Side-chain recognition between a minibinder and the USG-1 protein homolog

An arginine stood out on the surface of the target, the USG-1 protein homolog (usg) of Azotobacter vinelandii. Projecting from a helix, it offered both a charged tip and a hydrocarbon stem, in a site that also held two adjacent loop phenylalanines.

Target sequence: MSPAIDIAIVGATGTVGAAIVEILEERDFPVGQLHLLASPASAGKSVSFKGRNLRVKSIEAFDFAQVRLVFFAAGQAVTRQYASQARAAGCMLVDLSGALPLQQAPRVVAEVNPQVLEKLEAPCQVTSPASQVVALALALAPLRPLVRWRHLGVTACLPVSSLGREGVAELARQTTELLNGRPPKPRFFDRQIAFNLLGRVGDSDTAGHTGLERRLVEESRQVLDAPELKISVTCLMAPVFFGDSLSLAVQASQAIDPSAVRAALERAPGLELIEPDDCPTVIGDAVGQDVAYVGRVRTGVDDACELDLWIASDNVRKGSALNAVQLAELLIKQGR

Starting sequence of the 97-residue minibinder: SEDELMFLIYRFLRIWWIAFRLMRQGDKEGAIKKLEEAKKIFEEIKRLDPSNPEIKELVKKIDELIEEVKRGDPNALEKVEELLTELFEIFEELMES

The binder's first helix ran from this arginine, Arg165, past the target's Phe241 and Phe242 to the loop around Val287. Its fourth helix lay along the target helix bearing Arg173 and Thr176. Each round made one substitution in the best design so far. All structures and effects described here came from computation, and none was measured by experiment.

The first round introduced Phe7Trp, and predicted affinity fell sharply. The binder's Phe7 had rested against the target's Thr15 and Arg165, whereas with tryptophan no reliable bound arrangement emerged. The double ring may have been too large for the space between those residues.

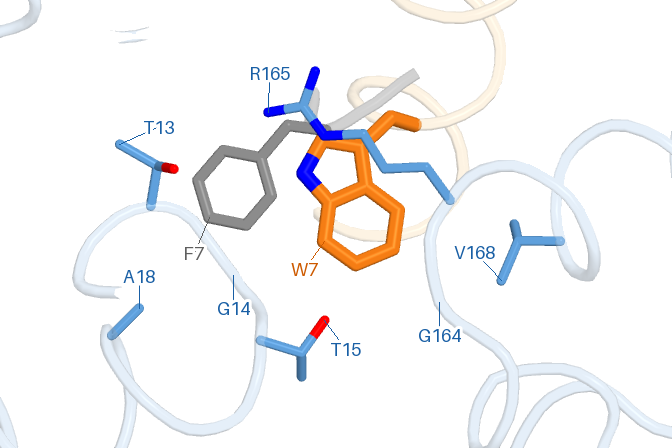
Phe7Trp near the target's Thr15, Arg165 and Val168, with the old side chain in gray, the new one in orange and target residues in blue. Only one of the repeated predictions is pictured each time, with dashes for its possible hydrogen bonds; some don't hold up in repeat predictions, and the text doesn't count them.

When Phe7Ile was introduced instead, the modelled binding was much looser than that of the starting design. Again the binder could not be placed with confidence. Isoleucine is smaller than phenylalanine, so bulk alone could not account for both results; its branch close to the backbone perhaps fitted poorly beside the target's Thr15.

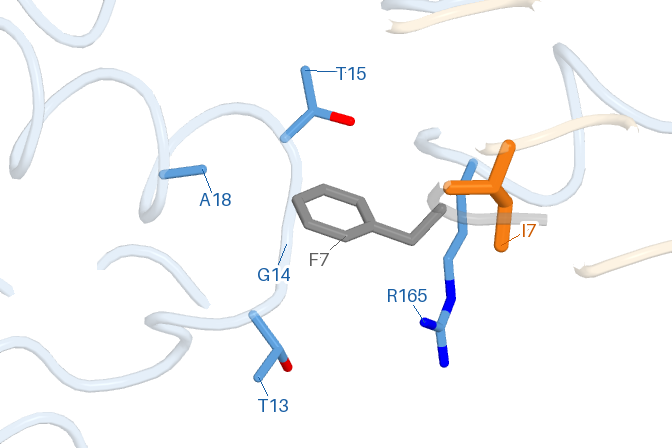
Phe7Ile with the target's Thr15, Ala18 and Arg165.

Phe7Met, in the third round, appeared slightly favorable to predicted binding. Methionine touched the same target residues as phenylalanine, Thr15 and Arg165. Its unbranched, flexible chain plausibly adapted to a space that accepted a single ring but suited neither tryptophan nor isoleucine. Met7 was carried forward.

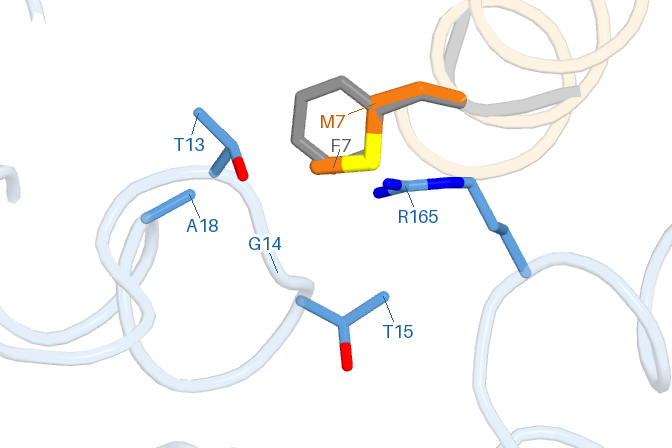
Phe7Met with the target's Thr15, Ala18 and Arg165.

Swapped into the best design so far, Phe88Glu severely impaired computed binding. On the binder's fourth helix, Phe88 had lain against the target's Ala172 and Phe241, with a backbone hydrogen bond to Thr176. The glutamate variant gave no trustworthy complex. A carboxylate is costly to strip of water, and these nonpolar neighbors probably offered little in return.

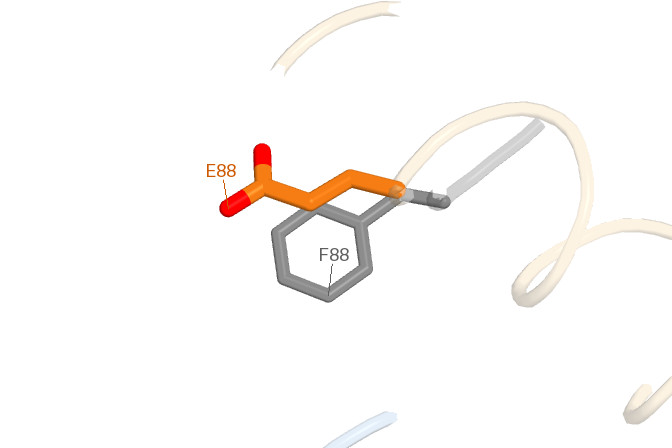
Phe88Glu, with the old binder laid onto the new pose and no target residue near enough to be drawn.

The effect of Asp3Asn was a large reduction in predicted target engagement. Near the start of the first helix, Asp3 had formed salt bridges with the target's Lys45 and Arg165; after the substitution, the binder's position was uncertain. Asparagine has nearly the shape of aspartate but is neutral, which suggested that the negative charge was what mattered here.

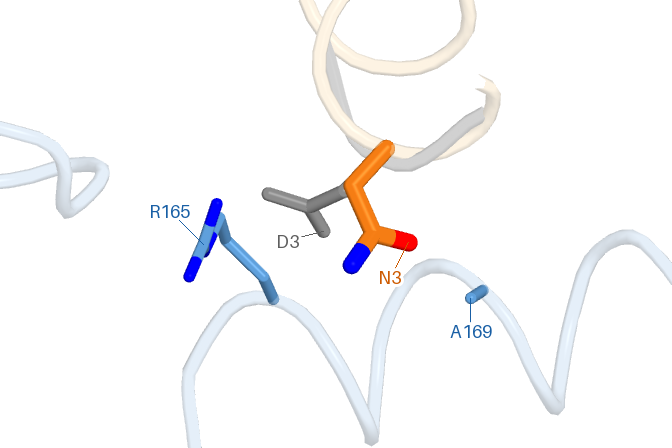
Asp3Asn with the target's Arg165 and Ala169, the old binder laid onto the new pose.

Modelled binding after Trp17Phe was better than that of the best design so far. In that design, Trp17 on the first helix had contacted the target's Phe242 and Ile283. Phenylalanine kept both and also reached Phe241, as tryptophan had in the starting design. The smaller ring may have settled more closely into this hydrophobic cluster. Phe17 was retained alongside Met7.

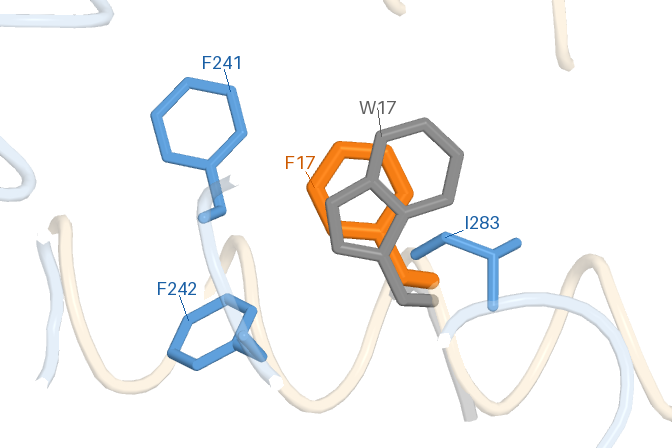
Trp17Phe with the target's Phe241, Phe242 and Ile283.

The seventh round introduced Glu92Phe, and predicted affinity held about level. On the fourth helix, Glu92 had touched the target's Thr176 and paired with Arg182, but it also sat near the like charge of Glu177. Phenylalanine lay against Arg173, Thr176 and Glu177, and the binder's Glu96 gained a salt bridge to Arg173. These gains and the relief of repulsion seemingly just offset the lost ion pair, and Glu92 stayed.

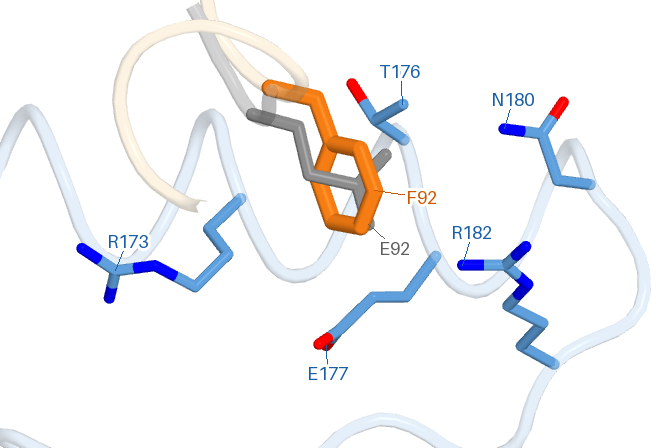
Glu92Phe with the target's Arg173, Thr176, Glu177 and Arg182.

When Glu92Lys was introduced, the computed binding loosened. Lysine contacted the target's Thr176 and Glu177, but placed a positive charge near Arg182, the former partner of the glutamate. With target charges of both signs flanking this position, the reversal probably turned an attraction into a repulsion without enough compensation. It was not kept.

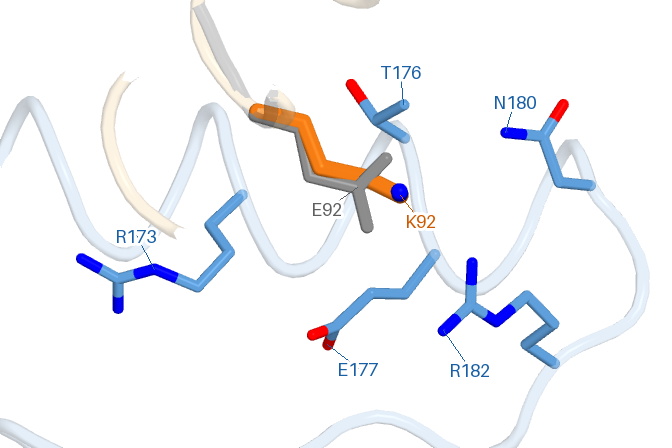
Glu92Lys with the target's Thr176, Glu177 and Arg182.

Glu92Trp appeared to be of little consequence for predicted binding. The indole spread across the target's Arg173, Thr176, Glu177 and Arg182, and the binder's Glu96 again paired with Arg173. As with phenylalanine, broader packing may only have repaid the loss of the salt bridge to Arg182. The best design so far was unchanged.

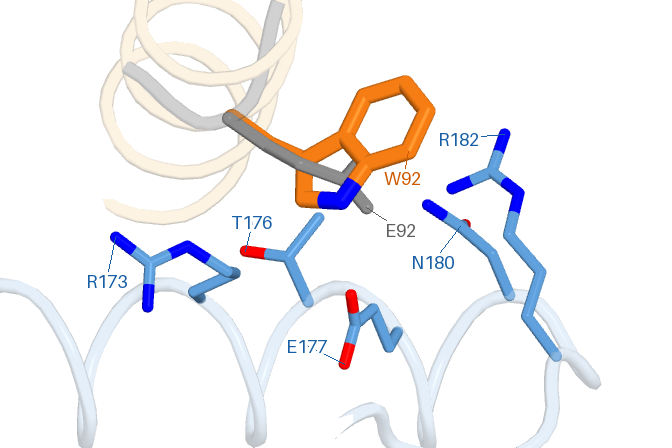
Glu92Trp with the target's Arg173, Thr176, Glu177 and Arg182.

Placed in the same design, Glu92Tyr strengthened modelled binding. Tyrosine gave up the glutamate's salt bridge and met the target's Arg173, Thr176, Glu177 and Arg182, while the binder's Glu96 gained its link to Arg173. Tryptophan had done the same, so the contacts alone did not explain the difference. A single ring tipped with a hydroxyl may suit such polar surroundings better than either of the other aromatics. Tyr92 joined Met7 and Phe17.

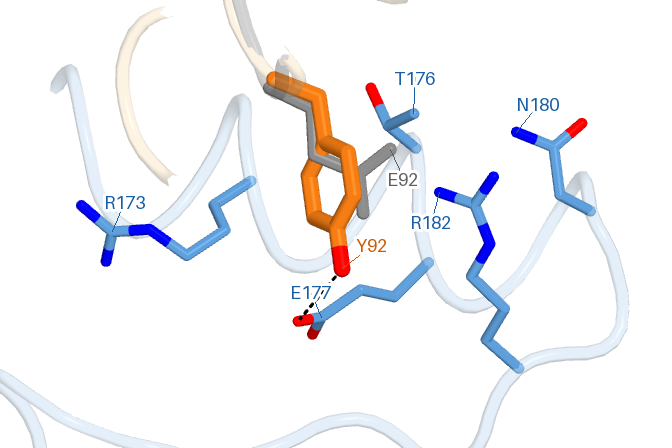
Glu92Tyr with the target's Arg173, Thr176, Glu177 and Arg182.

The effect of Phe17Arg was a steep drop in predicted engagement. Phe17 had nestled among the target's Phe241, Phe242 and Ile283, and with arginine no dependable binding mode was found. Both aromatic residues had been accommodated here, so the likely difficulty was a charged group facing a nonpolar patch.

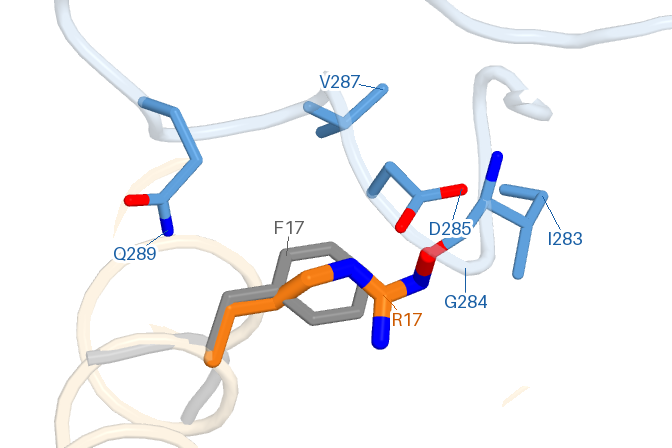
Phe17Arg with the target's Ile283, Asp285, Val287 and Gln289, the old binder laid onto the new pose.

Computed binding after Ile18Ser was worse than that of the best design so far. Ile18, on the first helix, had leaned on the target's Val287 and Gly288, whereas serine made no lasting contact. One turn along, the binder's Arg21 also lost its packing against Gly284 and Asp285 and its hydrogen bond to the Val287 backbone. Isoleucine, which was kept, apparently helped to hold this whole stretch of helix against the loop.

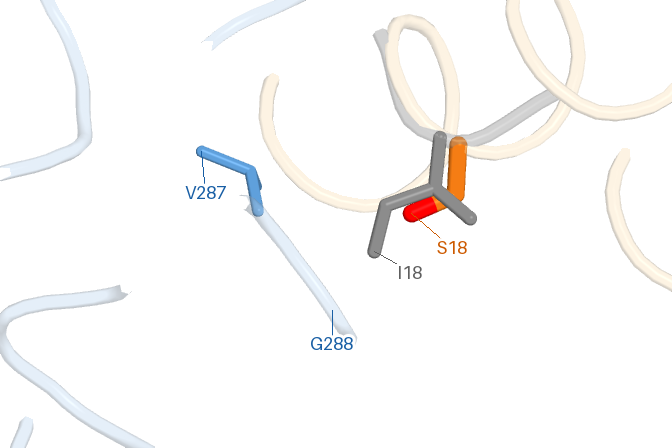
Ile18Ser with the target's Val287 and Gly288.

The thirteenth round introduced Glu96Asp, and predicted affinity was essentially maintained. Near the end of the fourth helix, Glu96 had formed salt bridges with the target's Arg173 and Arg187 while lying close to Glu177. The shorter aspartate held no consistent contact, and the binder's Phe88 lost touch with Ala172. The salt bridges perhaps contributed little once solvation and the nearby like charge were taken into account. Glu96 remained.

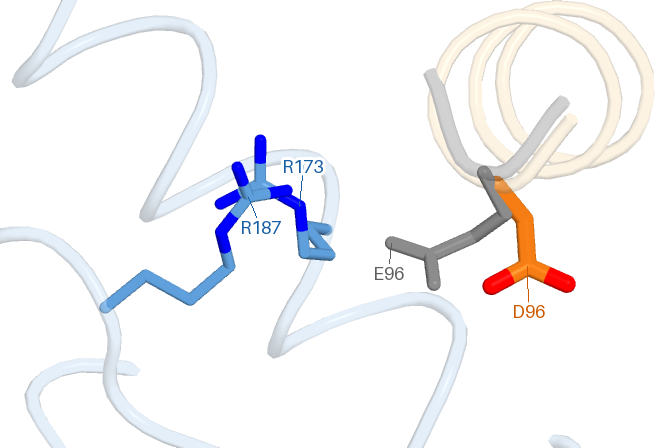
Glu96Asp with the target's Arg173 and Arg187.

When Met6Tyr was introduced, the modelled binding stayed about the same. Tyrosine preserved this first-helix position's packing against the target's Arg165, Glu166 and Ala169 and added a hydrogen bond to Arg173, and the binder's Asp3 no longer sat near Glu166. These apparent gains brought no clear benefit, possibly because the new hydrogen bond merely replaced one with water. Met6 was kept.

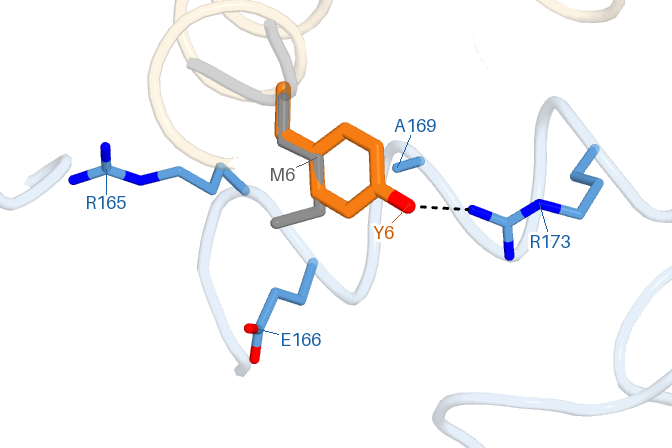
Met6Tyr with the target's Arg165, Glu166, Ala169 and Arg173.

The best design overall carried Phe7Met, Trp17Phe and Glu92Tyr. Its interface was modelled with confidence, and its predicted binding was far better than that of the starting design.

Final sequence: SEDELMMLIYRFLRIWFIAFRLMRQGDKEGAIKKLEEAKKIFEEIKRLDPSNPEIKELVKKIDELIEEVKRGDPNALEKVEELLTELFEIFYELMES

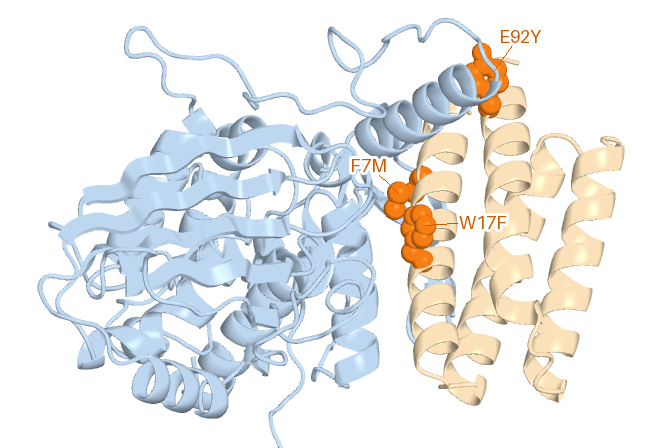
The whole final complex, with the target in pale blue, the binder in pale orange and the side chains that differ from the start as orange spheres.

Taken together, the predictions favored a binder with a well-fitted nonpolar face and an acidic residue at position 3, paired with the target's Lys45 and Arg165. That face comprised a flexible methionine at 7 against Thr15 and Arg165, phenylalanine at 17 among Phe241, Phe242 and Ile283, isoleucine at 18 on the Val287 loop, and phenylalanine at 88 beside Ala172 and Phe241. At 92, amid mixed target charges, tyrosine was preferred, while positions 6 and 96 tolerated the alternatives tried. The binder's Tyr10, Leu13, Arg14, Arg21, Glu89 and Met95 also met the target but were never varied. The predictions weighed against tryptophan or isoleucine at 7, loss of the charge at 3, charged residues at 17 or 88, a small polar residue at 18, and lysine at 92.